# Minibinder design against a DUF3368 domain

The target is a DUF3368 domain-containing protein from an Acidobacteriota bacterium.

Target sequence: MKVVIADASCLISLANINETELLRKLYPQVFVTPEVALEVGDSLPKWVNQRVSSNHSLIDQLTETLEIGEATSIALALELDDCLLIIDEKKGRRTAKQLGIEITGTFGIVMQGIDNDLLSDPSNVVARLERAGFRISDMLKAQMQSKIH

Starting binder: MSALEEFLAVLDFNPRLQRMFYDFLYRYAQAAEEGMSEEDERDLREEAREFLELYAEVRREFRRARRQ

Computed backbone of the complex, before any changes:
Amino acid sequence: MKVVIADASCLISLANINETELLRKLYPQVFVTPEVALEVGDSLPKWVNQRVSSNHSLIDQLTETLEIGEATSIALALELDDCLLIIDEKKGRRTAKQLGIEITGTFGIVMQGIDNDLLSDPSNVVARLERAGFRISDMLKAQMQSKIH
Amino acid sequence: MSALEEFLAVLDFNPRLQRMFYDFLYRYAQAAEEGMSEEDERDLREEAREFLELYAEVRREFRRARRQ
């Protein structure tokens, strides 16, 4: 079974739209690093598991260009078999892919939720995502709304 | 079944393929609005290639499953 490593932006965005349970509905195990947990703060669900990466030299190297949450998450992903890393930031995504890590973004997670009818409140999800800081093109808004009824 | 109908059905058949498609659409739309850098274009081309490779595999599986 595939496990997920979530980044802070995904968890914060899902919390802001009141869809935090979506990740538990899609994946049996959701991990964050302690650094990501600290960044998410009060929005961190109790059912999310924290896990430490011990590869300090890789983390130090990655933080030359990435935020600490991204660096620790990438290092953790390399320690786990068959994992999916949720990461939205361009440099982090490129780095993870170069290291052979399977990735996805927050939009992909939300669209999976819509396609599988897993959102607790699908109404106005487009507007809520935009309020949470996601810029969504008019084309993508039309796509999302055509799937929500 | 039309080509578009088959395309959408193949995406529904494989969750990884579906995630790759949505991730690509989001990133492409953002880059197009903000001004696409050479680095963005290179990244999107690579992702498109990876998607098409997996799509071909999944489509074969999808068509085999539909035969019976």

All structures and outcomes here are computed predictions, with no experimental check.

## 1. Q18→I + E50→P

Binder Q18, in helix 2, hydrogen-bonds to target D115, and E50, in helix 3, forms a salt bridge with target K97. With these mutations applied, binding is presumably much reduced. The mutant has no reliable pose. Neither new side chain can make the old polar contact, and proline probably disrupts helix 3.

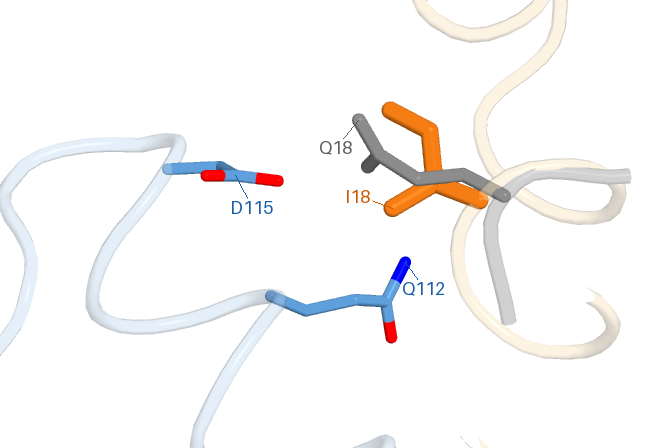
Q18→I overlaid on the earlier pose near target Q112 and D115, with the old side chain gray, the new one orange and target residues blue. These views use one predicted model apiece and draw its polar contacts as dashes; a bond that most other predictions lack is treated as absent in the text.

## 2. Y22→I + D40→Y

Y22, in helix 2, lies against target F107, M111 and D115, hydrogen-bonding to the last. D40, in helix 3, pairs with target K90. Computationally, the mutant binds far less favorably than the parent sequence, the best design so far. It cannot be placed confidently, perhaps because it gives up both an aromatic ring and a charge pair.

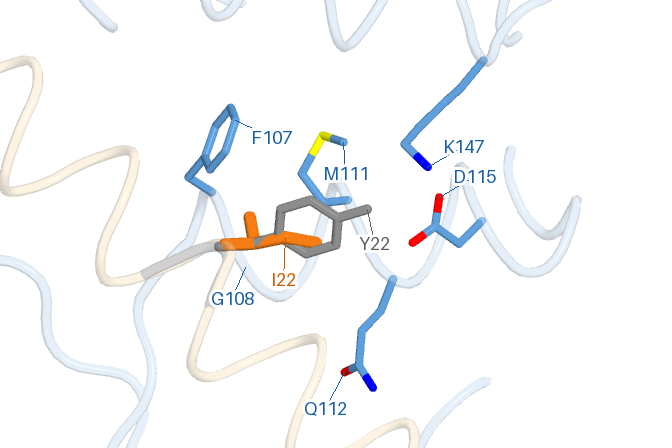
Y22→I overlaid on the earlier pose near target F107, M111 and D115.

## 3. F21→Y + Y22→W

F21 has no consistent target contact, while neighboring Y22 sits on target F107, M111 and D115. The mutant is predicted to bind more readily and becomes the parent sequence.

Y21's hydroxyl hydrogen-bonds to target Q143. W22 keeps F107, M111 and the D115 hydrogen bond, and extends to target L140, Q143 and K147. The larger ring probably covers this greasy patch more fully, though either mutation could supply the gain.

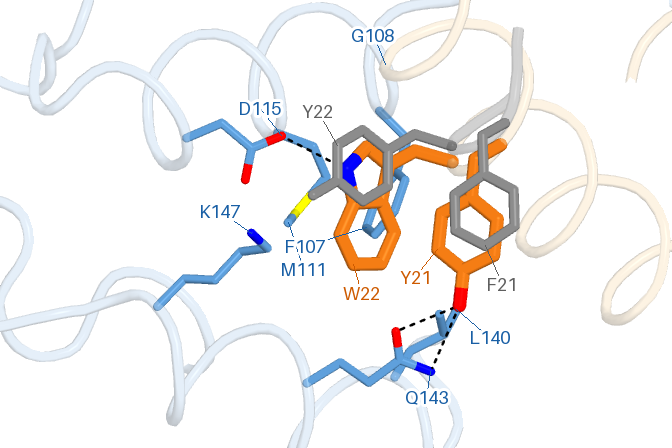
F21→Y + Y22→W with target F107, M111, D115, L140, Q143 and K147.

## 4. E34→M + E47→Y

E34, in helix 2, grazes target K90, and E47, in helix 3, grazes target R93 and K97. For this binder, the pair is expected to hinder binding severely. No dependable pose emerges. Such faint contacts explain little, although removing acids near a basic surface may weaken longer-range attraction.

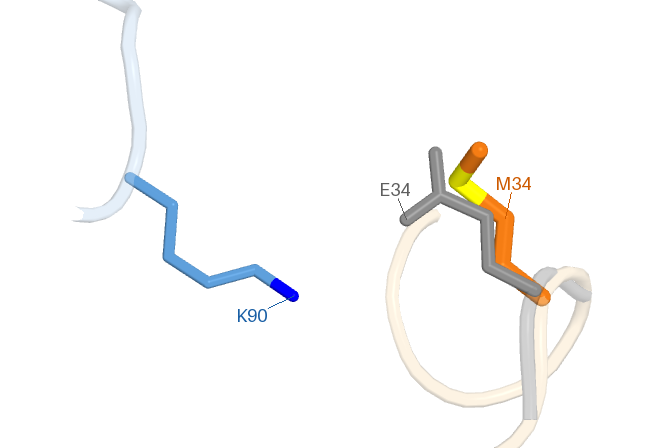
E34→M overlaid on the earlier pose near target K90.

## 5. Q18→N + R19→T

Q18 rests on target D115. R19, also in helix 2, forms a salt bridge with target E102, hydrogen-bonds to Y27 and lies against L84, T104 and Q112. In the model, the pair appears to compromise binding.

N18 only brushes D115. T19 meets target G108 and hydrogen-bonds to Q112, but loses E102 and Y27, probably for lack of arginine's reach and charge.

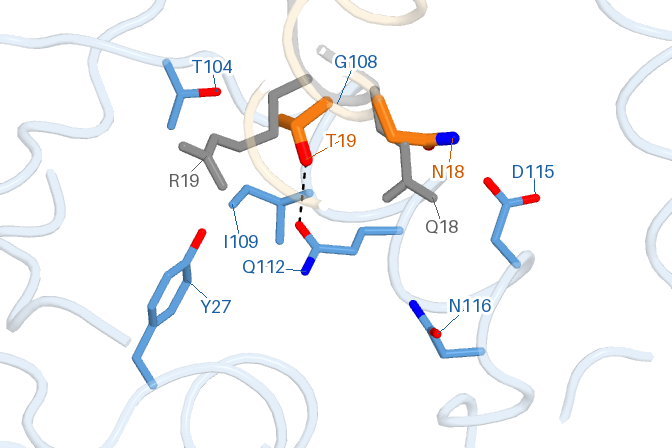
Q18→N + R19→T with target Y27, T104, G108, Q112 and D115.

## 6. D12→E + E39→A

D12, in helix 1, pairs with target K147 but sits near the like-charged D115. E39, in helix 3, lies against target R94 in a salt bridge. With these mutations applied, binding is presumably reduced. E12 and A39 hardly reach K147 and R94, respectively, so the lost salt bridges are a plausible cause.

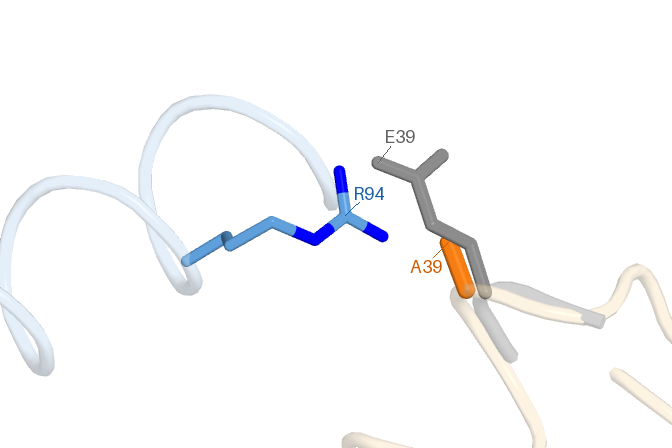
E39→A with target R94.

## 7. A29→S + E33→Q

In helix 2, A29 makes no lasting target contact and E33 pairs with target R135. Computationally, the mutant binds more favorably than the parent sequence and replaces it.

S29 hydrogen-bonds to target S137, while Q33 only skims the R135–S137 loop. A small hydroxyl seems to suit this loop, and the salt bridge appears dispensable.

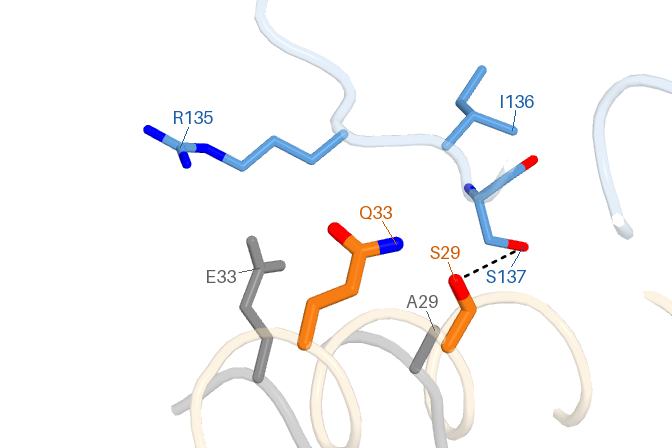
A29→S + E33→Q with target R135, I136 and S137.

## 8. L8→W + E39→Q

L8, in helix 1, has no regular target contact, and E39 pairs with target R94. The mutant is predicted to bind about as before, so the parent sequence stays.

W8 brushes target Q143 and K147, and Q39 still lies against R94 without the salt bridge. The effects may both be small, or may cancel.

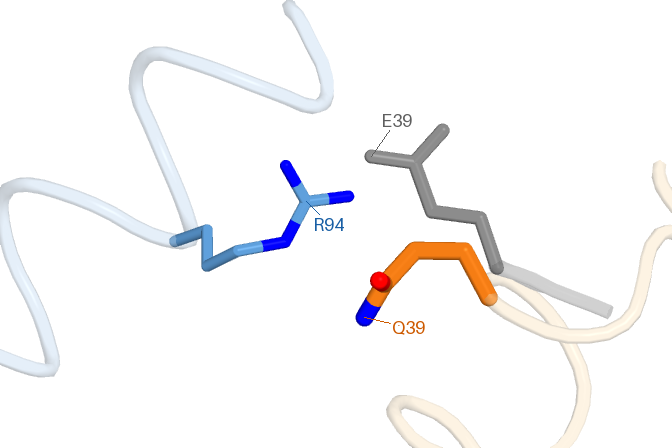
E39→Q with target R94.

## 9. R16→E + E50→Q

R16, in helix 2, lies against target E102 in a salt bridge, and E50 pairs with target K97. For this binder, the mutations are expected to hinder binding.

E16 puts an acid beside E102, Q50 lets go of K97, and binder R19 loses its hydrogen bond to target Y27. Poorer charge matching is the likely reason.

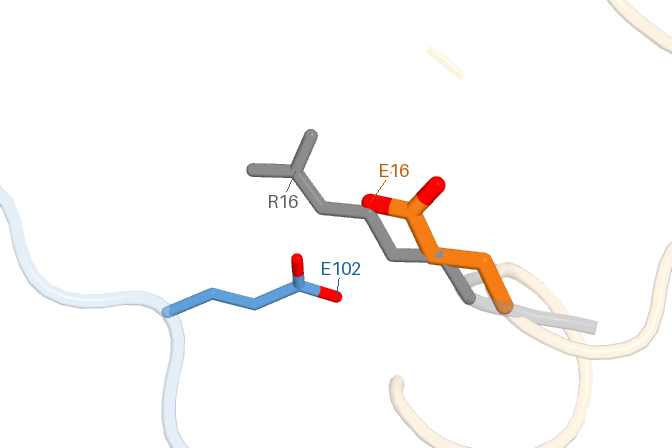
R16→E with target E102.

## 10. Q18→N + R19→S

Q18 hydrogen-bonds to target D115, and R19 spans target Y27, L84, E102, T104 and Q112. In the model, the pair appears to compromise binding badly.

N18 keeps its bond to D115, but binder W22 loses its own. S19 hydrogen-bonds to T104 and touches Q112. As in mutant 5, a short polar residue seems a poor substitute for arginine, although both mutants also carry N18.

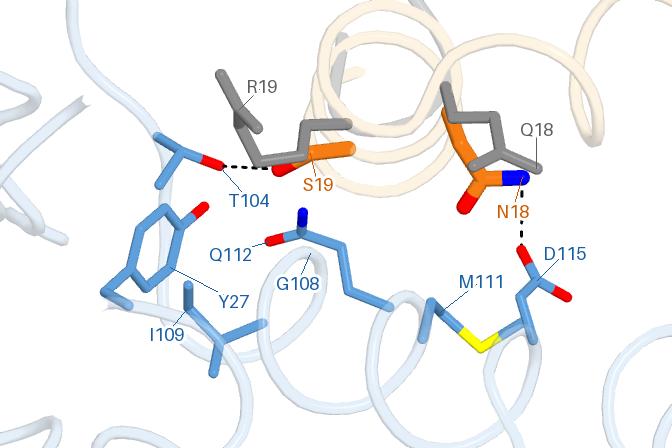
Q18→N + R19→S with target Y27, T104, Q112 and D115.

## 11. Y26→A + E47→W

Y26, in helix 2, nestles against target F107, F134 and L140, and E47 here pairs with target K97. With these mutations applied, binding is presumably far weaker. The pose is uncertain. Alanine probably leaves the hydrophobic patch unfilled, and tryptophan cannot supply the charge pair.

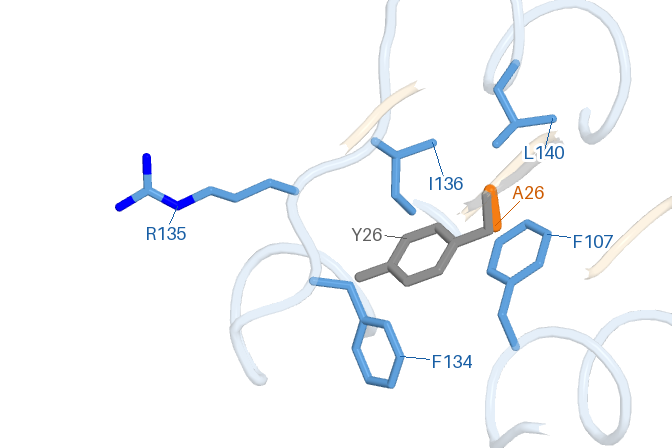
Y26→A overlaid on the earlier pose near target F107, F134 and L140.

## 12. R16→F + L25→D

R16 pairs with target E102, and L25, in helix 2, rests on target L140. Computationally, the mutant binds much less favorably than the parent sequence.

F16 touches E102 without a salt bridge. D25 hydrogen-bonds to target S137 but brings a charge against L140, which is probably costly. Binder W22 also shifts off target F107.

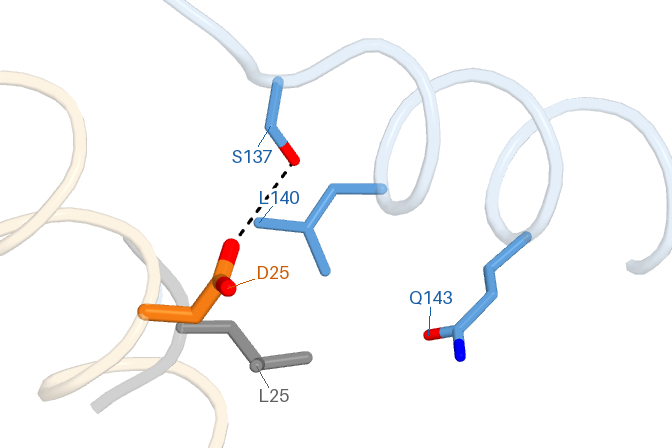
L25→D with target S137, L140 and Q143.

## 13. R16→K + Y26→D

R16 pairs with target E102, and Y26 covers target F107, F134 and L140. The mutant is predicted to bind far less readily.

K16 keeps the charge but makes no stable contact, and D26 retains only F107. Together with mutant 11, this suggests that position 26 needs a large ring, though neither tests it alone.

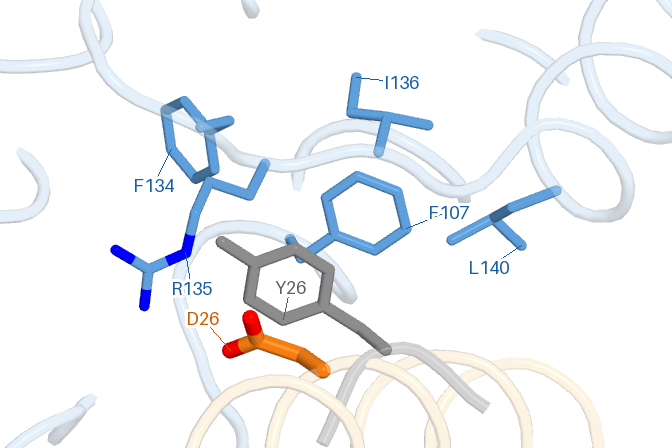
Y26→D with target F107, F134 and L140.

## 14. Q18→L + Q30→E

Q18 lies against target D115 and hydrogen-bonds to it, while Q30, in helix 2, grazes target R135. For this binder, the pair is expected to help binding, and the mutant becomes the parent sequence.

L18 rests on D115 without the hydrogen bond, and E30 still only grazes R135. Binder Y26 and S29 gain hydrogen bonds to the R135 backbone, while R19 loses target Y27 and Q112. Better seating against the R135 loop may explain the gain.

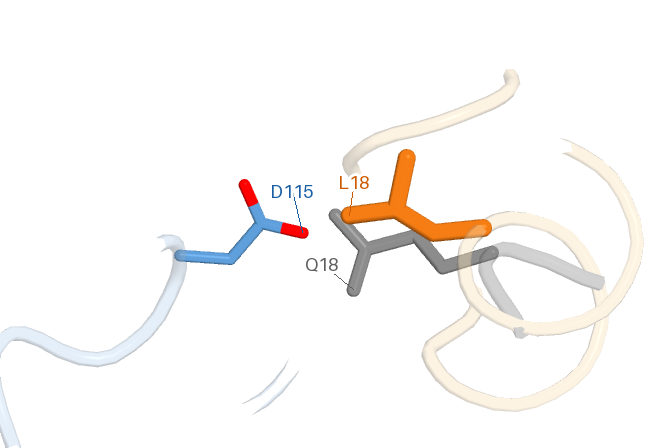
Q18→L with target D115.

## 15. D23→E + E46→M

D23, in helix 2, hydrogen-bonds to target T104 and the backbone of G105 and G108. E46, in helix 3, skims target K97. In the model, the pair appears to compromise binding severely. No convincing pose results. Glutamate may be too long for aspartate's close-fitting network, though M46 could contribute.

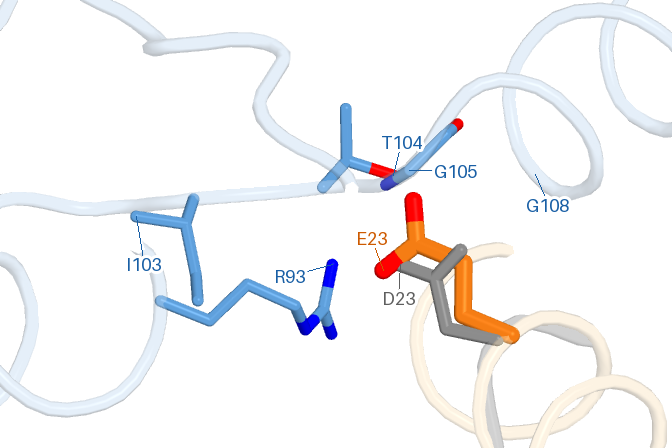
D23→E overlaid on the earlier pose near target T104, G105 and G108.

## 16. R16→A + D40→V

R16 and D40 form salt bridges with target E102 and K90, respectively. With these mutations applied, binding is presumably much reduced. The binder has no well-defined placement, plausibly because both charge pairs are gone and valine favors helices poorly.

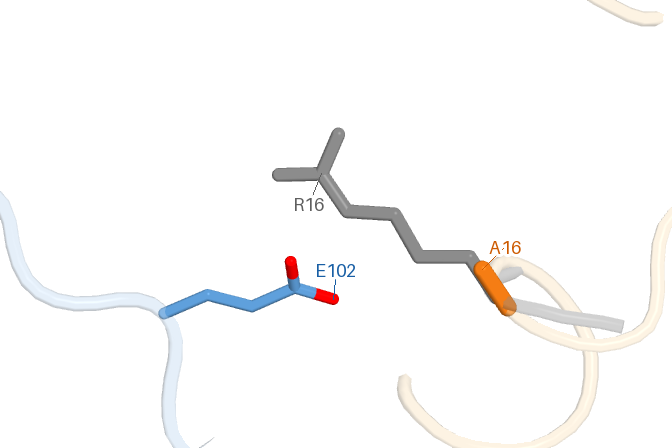
R16→A overlaid on the earlier pose near target E102.

## 17. D40→T + E47→K

D40 pairs with target K90, and E47 lightly touches target R93 and K97. Computationally, the mutant binds far less favorably than the parent sequence. Again there is no reliable pose. Removing acids and adding a lysine likely sets helix 3 at odds with the basic surface opposite.

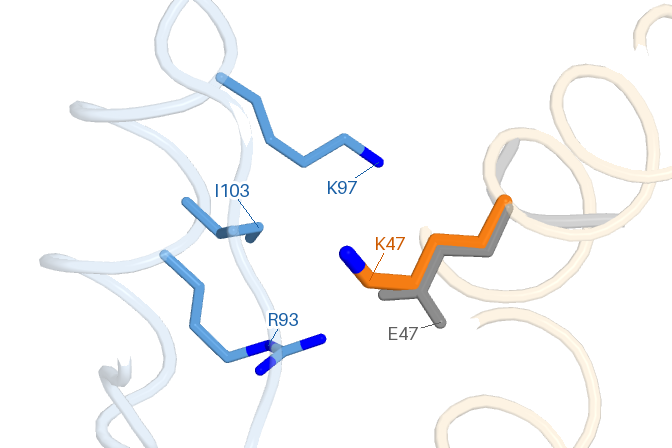
E47→K overlaid on the earlier pose near target R93 and K97.

## 18. L8→W + L18→Y

L8 has no persistent target contact, and L18 rests on target D115. The mutant is predicted to bind more readily and is carried forward.

W8 lies against target K147, and Y18 spreads over target M111, Q112 and D115. Binder R19 regains target Y27 and Q112, while R16 loses its salt bridge and W22 its hydrogen bond. Broader aromatic packing probably outweighs these losses. W8 brought no net gain alongside Q39 in mutant 8, but its share here is unresolved.

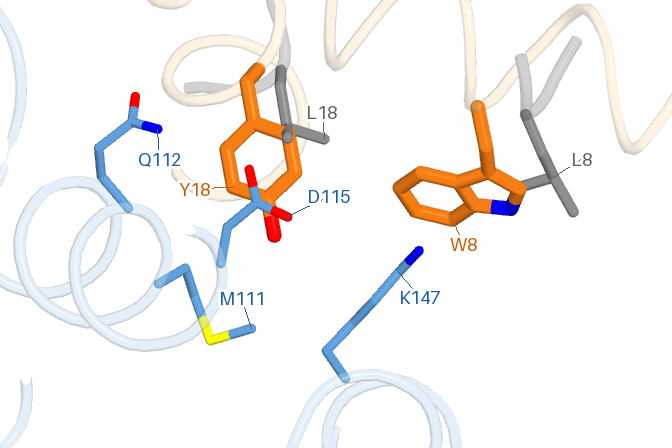
L8→W + L18→Y with target M111, Q112, D115 and K147.

## What the target favors

Mutant 18 is the best design overall, with a confidently modelled interface and predicted binding far better than at the start. It carries L8→W + Q18→Y + F21→Y + Y22→W + A29→S + Q30→E + E33→Q.

Final binder: MSALEEFWAVLDFNPRLYRMYWDFLYRYSEAAQEGMSEEDERDLREEAREFLELYAEVRREFRRARRQ

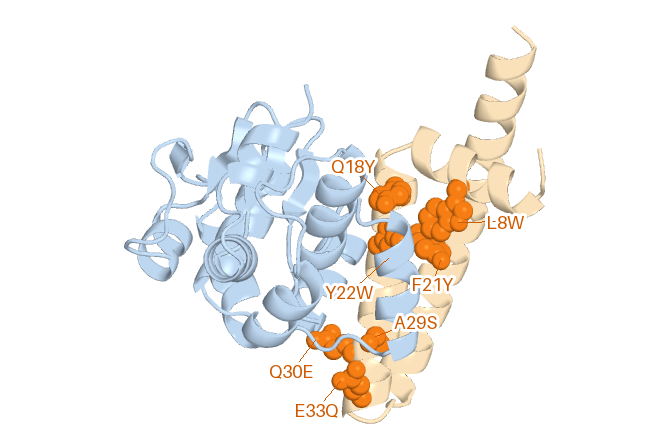
The final complex, with the target pale blue, the binder pale orange and side chains that differ from the start as orange spheres.

Mutations were tested in pairs, so single-position preferences are inferences. The predictions favor a hydrophobic center on binder helix 2: W22 and Y26 over target F107, M111, F134 and L140, with L25 alongside. At the rim, they favor Y18 against target M111, Q112 and D115, Y21 reaching Q143, and possibly W8 on K147.

Favored polar contacts are the short D23 at target T104, G105 and G108, the small S29 at the R135–S137 loop, and the long, positive R16 and R19 near E102. On helix 3, the predictions favor acids, notably D40, facing target K90, R93, R94 and K97, although glutamine appears tolerable at 39.

They argue against shrinking binder residues 19, 22 or 26, lengthening D23, putting acids at 16, 25 or 26, and adding proline or positive charge to helix 3.